The target is the large ribosomal subunit protein uL29 from Aeropyrum, or a domain of it, with the sequence: MGKFKMRSKDLRGMSVEELEKTLRELRIKLMGLRYKAKVGLLENPGELREARRNVARILTVLREKREGEKA

The starting design is an 81-residue minibinder: SKEEAKASKELFDMLDDLLDKIDDAKDKDIEDLIKEQQKISEKLMKAKGILSPEAFADFKEALELLMDVLMEMYAEAKARQ

Folding the sequences together gives this model.
């Protein structure tokens, strides 16, 4: 059910509040993954790449939605 | 402002397109995607005085994260040669 890939259209269906919550959670996960990579404990390097990509996608969509709220 | 909204939409579209290309990228595509990220980053810096500080910061963070992604992909592609 569904892909691991977060796409802009899927994120646009989420509210600003949901996106902010998801962003907060992913930022915490990203910090943990960065630390694991630094100390040699990261088992799956792709996990760090996907977390970075997902945070970037959410930031882009969230900015789009916030510009729409100003209108 | 209309100037702010136009600049923001342009950066949106460029970032969204870059993210989609990264999703489907093959090893041979990575150098071009790095150049595209750099082009978007340059456009962002030129828009600094037009965008709100919040918009600028969000776009800047997104672009920094994507450069990290692209650099890791590049290193992995080189290791496979």
């Amino acid at each position: 059910m569904g892909k691991f890939k977060m796409r802009s259209k899927d994120l646009r269906g989420m509210s600003v509040e949901e996106l902010e919550k998801t962003l907060r959670e992913l930022r915490i996960k990203l910090m943990g993954l960065r630390y694991k990579a630094k100390v040699g404990l990261l088992e799956n390097p792709g996990e760090l790449r996907e977390a970075r990509r997902n945070v970037a996608r959410i930031l882009t969509v969230l900015r789009e939605k916030r510009e729409g709220e100003k209108a | 402002s209309k100037e702010e909204a136009k600049a923001s939409k342009e950066l949106f579209d460029m970032l969204d397109d870059l993210l989609d290309k990264i999703d489907d990228a093959k090893d041979k595509d990575i150098e071009d995607l790095i150049k595209e990220q750099q082009k978007i980053s340059e456009k962002l810096m030129k828009a600094k005085g037009i965008l709100s500080p919040e918009a600028f910061a969000d776009f800047k963070e997104a672009l920094e994260l994507l450069m990290d992604v692209l650099m890791e992909m590049y290193a992995e592609a080189k290791a496979r040669q």

The site is largely helical. Target Ala56, Leu59 and Thr60 form an uncharged center bordered by arginines, with Glu64 and Glu67 at one end, and the binder covers it with its first and third helices. All structures here are models, and every gain, loss or lack of effect is estimated by computation rather than measured. Each design makes substitutions in the template, the best binder so far.

The first design changes alanine 62 to valine and glutamate 72 to aspartate, both in the third helix. Ala62 rests against target Ala56 and Leu59, while Glu72 pairs with target Arg52. Predicted binding is greatly improved, and this becomes the template. Val62 keeps the same neighbors, perhaps filling the space better, and Asp72 turns to target Arg49. Neither can be credited alone.

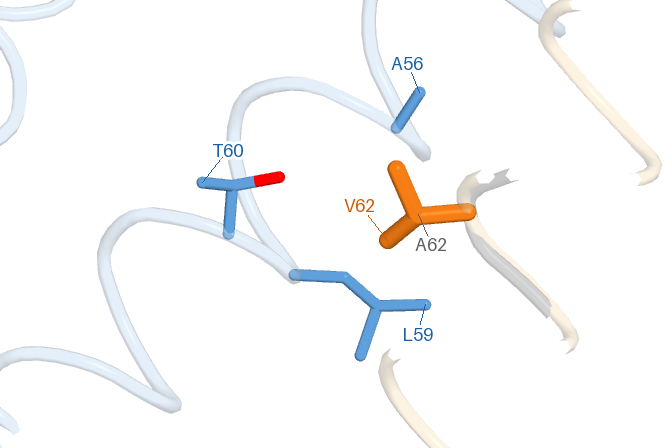
Alanine 62 to valine, with the old side chain gray, the new one orange, and target Ala56, Leu59 and Thr60 blue. Dashes in these pictures mark polar contacts in a single prediction; the text goes by what most predictions agree on, which may be fewer bonds.

In the first helix, aspartate 16 to glutamate lengthens a residue that hydrogen-bonds to target Ser8 and forms salt bridges with target Arg12 and Arg57. The calculation strongly disfavors it. Glu16 loses the Arg57 bridge and approaches the like charge of target Glu64, which may explain the cost in this template.

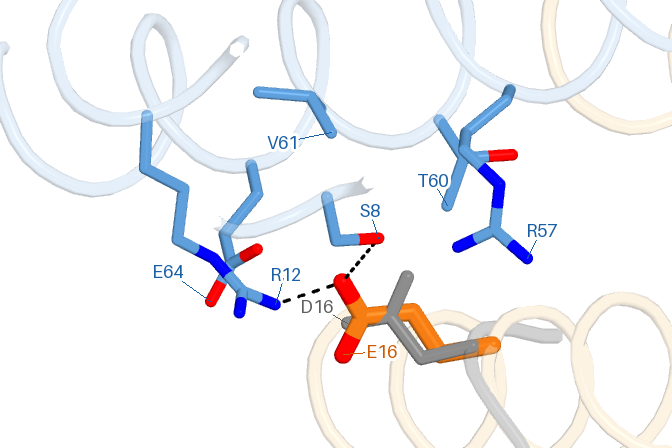
Aspartate 16 to glutamate, near target Ser8, Arg12, Arg57 and Glu64.

Aspartate 23 to tryptophan replaces a first-helix acid paired with target Arg7, Arg53 and Arg57. Predicted binding is sharply reduced. The ring lies against target Phe4, Lys5 and Arg53, apparently a poor exchange for the salt bridges.

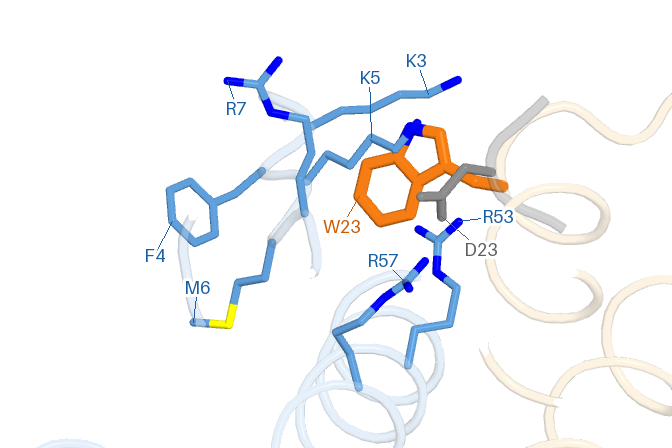
Aspartate 23 to tryptophan, among target Phe4, Lys5, Arg7, Arg53 and Arg57.

Phenylalanine 12 to arginine alters a first-helix residue touching target Arg63, Glu64 and Glu67. This design is favored and becomes the template. Binder Arg12 still lies along Arg63 and Glu64 and forms a salt bridge with Glu67, to which binder Ser8 now hydrogen-bonds. A positive charge probably suits this acidic end of the site.

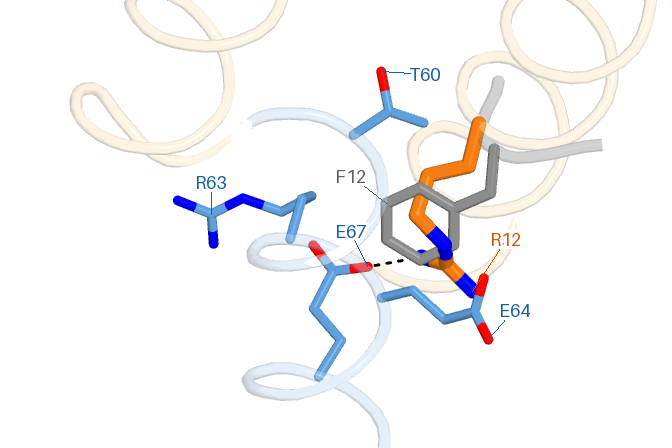
Phenylalanine 12 to arginine, beside target Arg63, Glu64 and Glu67.

Aspartate 72 to serine removes a charge paired with target Arg49. Predicted binding is essentially unchanged, and the template keeps aspartate. Serine hydrogen-bonds to the same arginine, which may compensate.

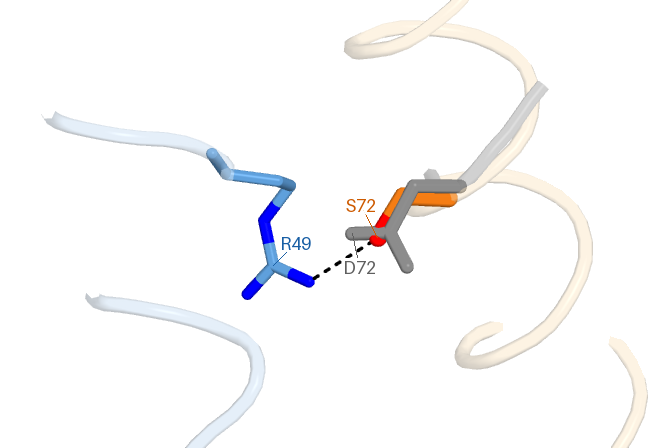
Aspartate 72 to serine, facing target Arg49.

The next design combines aspartate 16 to glutamate with phenylalanine 59 to tyrosine. Asp16 now pairs with target Arg12 and sits near target Glu64, while Phe59, in the third helix, touches target Arg63. The calculation favors the pair, and both are carried forward. The new residues keep those contacts, and binder Arg12 reaches target Thr60, but little here explains the gain. Glutamate may be tolerated now because position 16 has no bridge to target Arg57 left to lose.

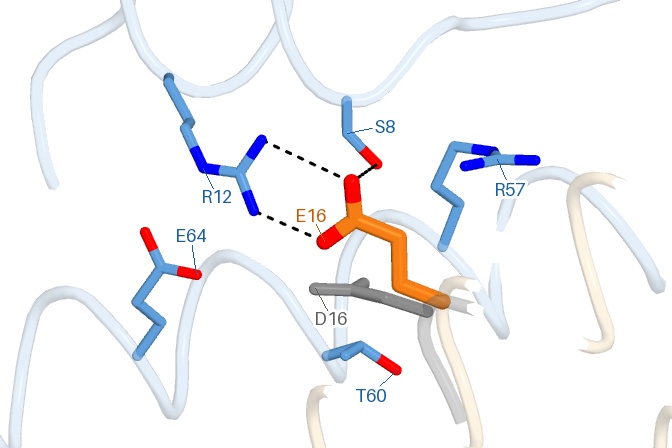
Aspartate 16 to glutamate, with target Arg12, Arg57, Thr60 and Glu64.

Glutamate 16 to arginine and methionine 73 to isoleucine replace, respectively, a partner of target Arg12 and a third-helix neighbor of target Arg49. Together they reduce predicted binding. Ile73 preserves its contact, whereas Arg16 puts a positive charge beside target Arg12, so repulsion is a plausible but unisolated cause.

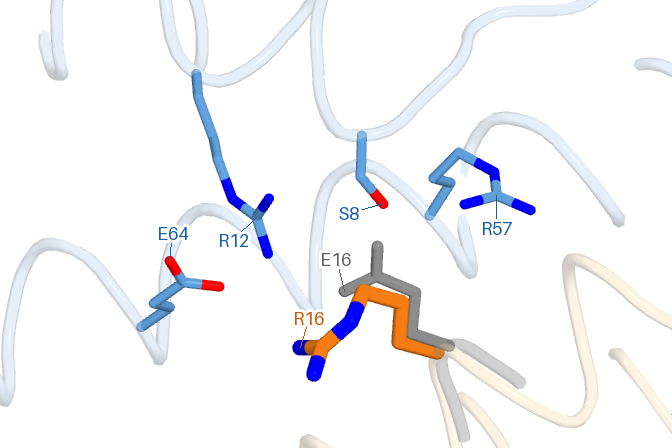
Glutamate 16 to arginine, near target Arg12, Arg57 and Glu64.

Arginine 12 to phenylalanine restores the starting residue where the template touches target Thr60, Arg63 and Glu64 and pairs with Glu67. The reversion is disfavored. The ring meets Thr60 and Glu64, but Glu67 loses both the salt bridge and the hydrogen bond from binder Ser8, supporting a role for these polar contacts.

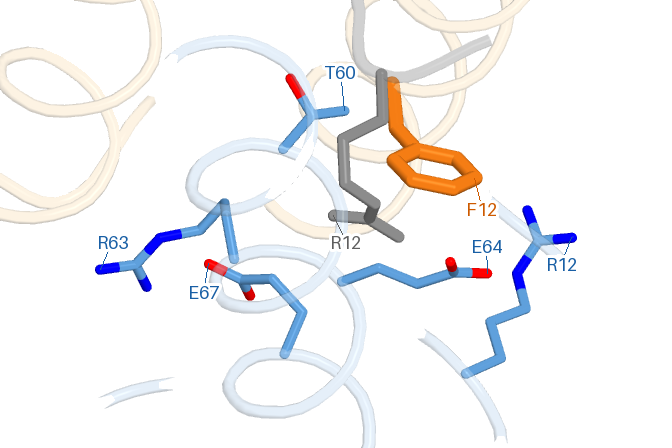
Arginine 12 to phenylalanine, against target Thr60, Glu64 and Glu67.

Alanine 55 to tryptophan is made with tyrosine 59 to tryptophan. In the third helix, Ala55 only grazes target Arg63 and Glu67, while Tyr59 rests on Arg63. Predicted binding is greatly reduced. The binder can no longer be placed reliably, so its contacts are unknown, though the large rings may crowd the target helix.

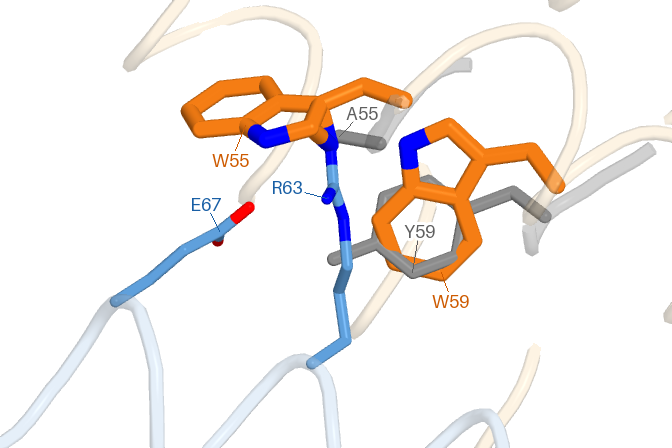
Alanine 55 to tryptophan and tyrosine 59 to tryptophan, with target Arg63 and Glu67.

Another design pairs alanine 55 to tryptophan with glutamate 61 to glutamine, neutralizing an acid that bridges to target Arg27 and touches target Leu59. It is strongly disfavored, and the modelled arrangement is uncertain. Trp55 is common to this design and the preceding one, but the lost charge could also matter.

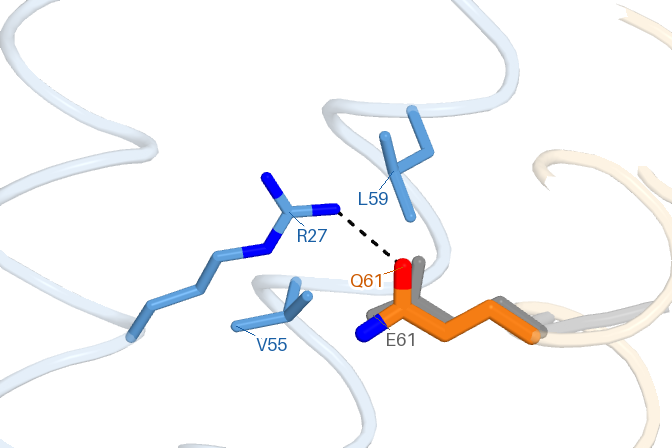
Glutamate 61 to glutamine, near target Arg27, Val55 and Leu59.

Tyrosine 59 to phenylalanine and glutamate 61 to aspartate trim the ring on target Arg63 and the acid paired with target Arg27. Predicted binding is reduced. Phe59 holds its contact, but Asp61 scarcely reaches target Arg27 or Leu59, suggesting that the acid needs its full length.

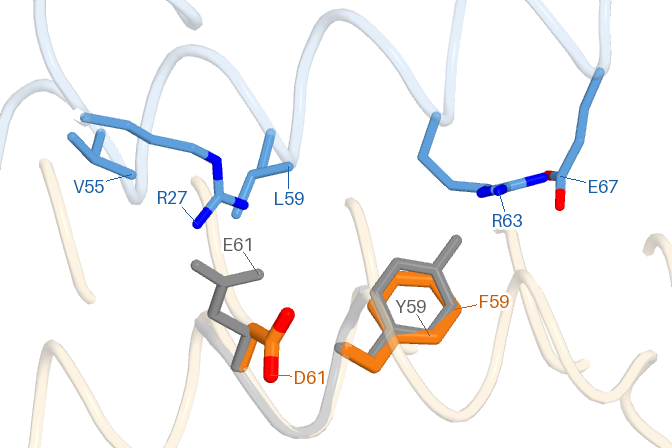
Glutamate 61 to aspartate and tyrosine 59 to phenylalanine, with target Arg27, Leu59 and Arg63.

Aspartate 20 to glutamate accompanies valine 62 to tryptophan. Asp20, in the first helix, pairs with target Arg57, and Val62 sits on target Ala56 and Leu59. The calculation heavily disfavors this design and yields no dependable binding geometry. A central space that accepts alanine or valine may be too small for tryptophan, although Glu20 could contribute.

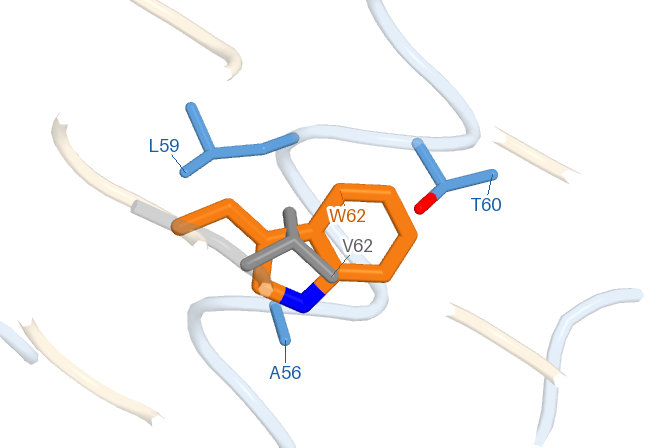
Valine 62 to tryptophan, over target Ala56, Leu59 and Thr60.

Valine 69 to aspartate puts a charge on a third-helix position lying against target Arg49 and Arg52. Predicted binding is about the same, so valine stays. Asp69 pairs with target Arg53, and binder Asp72 shifts from Arg49 to Arg52, which loses its bridge to binder Asp68. The gains and losses seem to cancel.

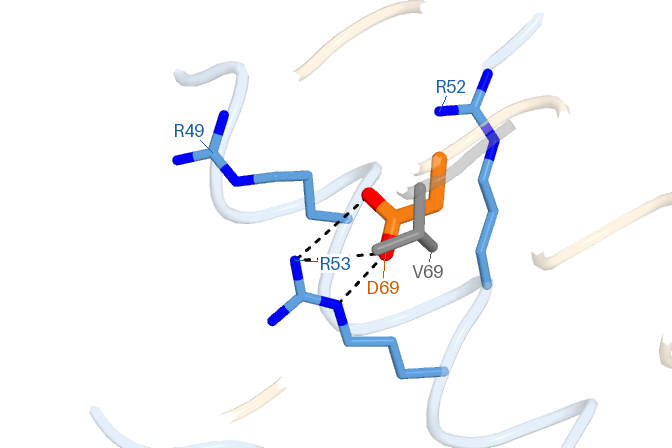
Valine 69 to aspartate, among target Arg49, Arg52 and Arg53.

Arginine 12 to glutamate reverses the binder charge paired with target Glu67. The substitution is disfavored. Glu12 still touches target Arg63 and Glu64, but it forfeits the salt bridge and probably repels Glu64.

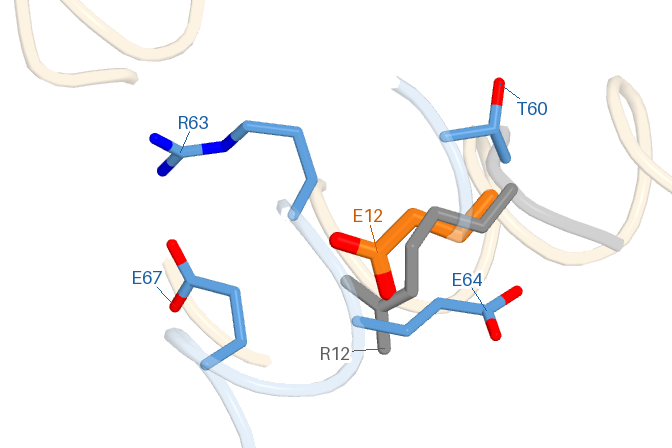
Arginine 12 to glutamate, beside target Arg63, Glu64 and Glu67.

Glutamate 16 to histidine and valine 69 to glutamine replace the acid paired with target Arg12 and the nonpolar contact with target Arg49 and Arg52. The result is reduced predicted binding. His16 hydrogen-bonds to target Ser8 and Arg12, and Gln69 to target Arg52, as nearby salt bridges rearrange. These hydrogen bonds may not repay the lost charge pairing.

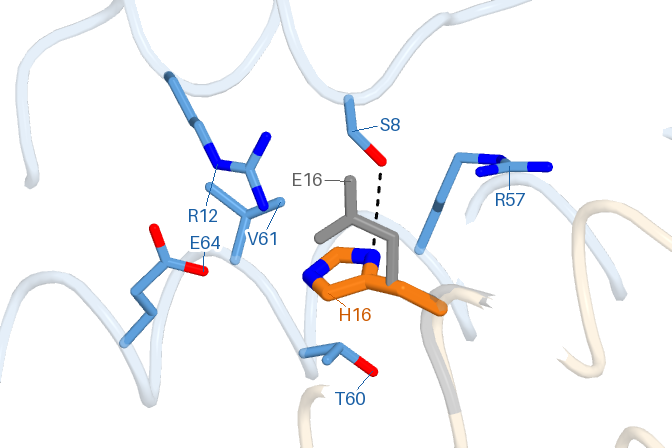
Glutamate 16 to histidine, near target Ser8, Arg12 and Thr60.

Tyrosine 59 to phenylalanine is combined with valine 69 to aspartate, changing the ring on target Arg63 and the neighbor of target Arg49 and Arg52. The calculation is roughly neutral, and the template stands. Phe59 stays on Arg63, and Asp69 again pairs with target Arg53. Since Asp69 alone is also neutral, the tyrosine hydroxyl appears to add little, at least in this setting.

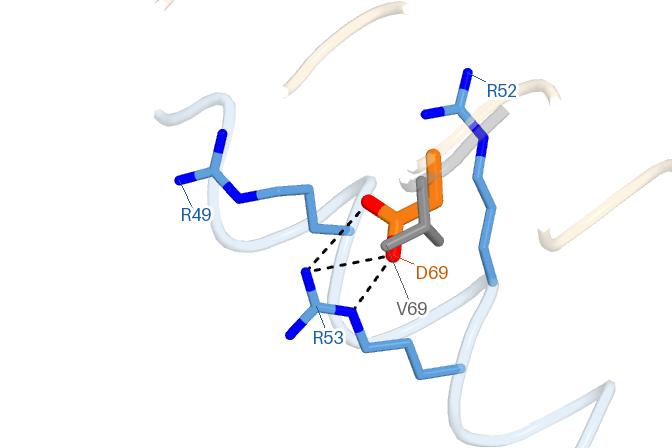
Valine 69 to aspartate, with target Arg49, Arg52 and Arg53 alongside.

The best design overall carries Arg12, Glu16, Tyr59, Val62 and Asp72, and its predicted binding is greatly improved over the start, with a confidently modelled interface. Its sequence is: SKEEAKASKELRDMLEDLLDKIDDAKDKDIEDLIKEQQKISEKLMKAKGILSPEAFADYKEVLELLMDVLMDMYAEAKARQ

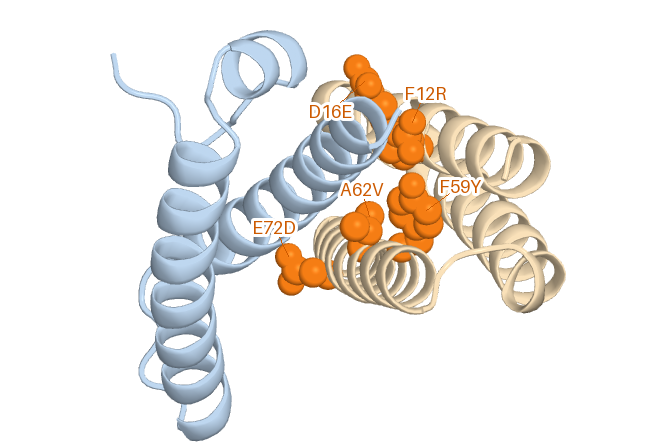
The final complex, with the target pale blue, the binder pale orange, and side chains that differ from the start as orange spheres.

The predictions favor a binder with a compact nonpolar center surrounded by acids. Binder Leu19, Val62, Leu65 and Leu66 cover target Ala56 and its neighbors, although the leucines are untested, and either tyrosine or phenylalanine at 59 lies on target Arg63. Among the acids facing the target's arginines, Asp23 has the clearest support, and Glu61 appears to need its reach. Position 16 seems to prefer an acid, with the better length depending on context, while Asp20, Asp58, Asp68 and Glu76 supply further salt bridges. At the acidic end of the site, binder position 12 does better with arginine than with phenylalanine or glutamate. Positions 69 and 72 are more permissive, accepting aspartate and serine respectively. The calculations argue against placing like charges together without compensation, and against tryptophan at 23 or, in the combinations tried, at 55, 59 and 62.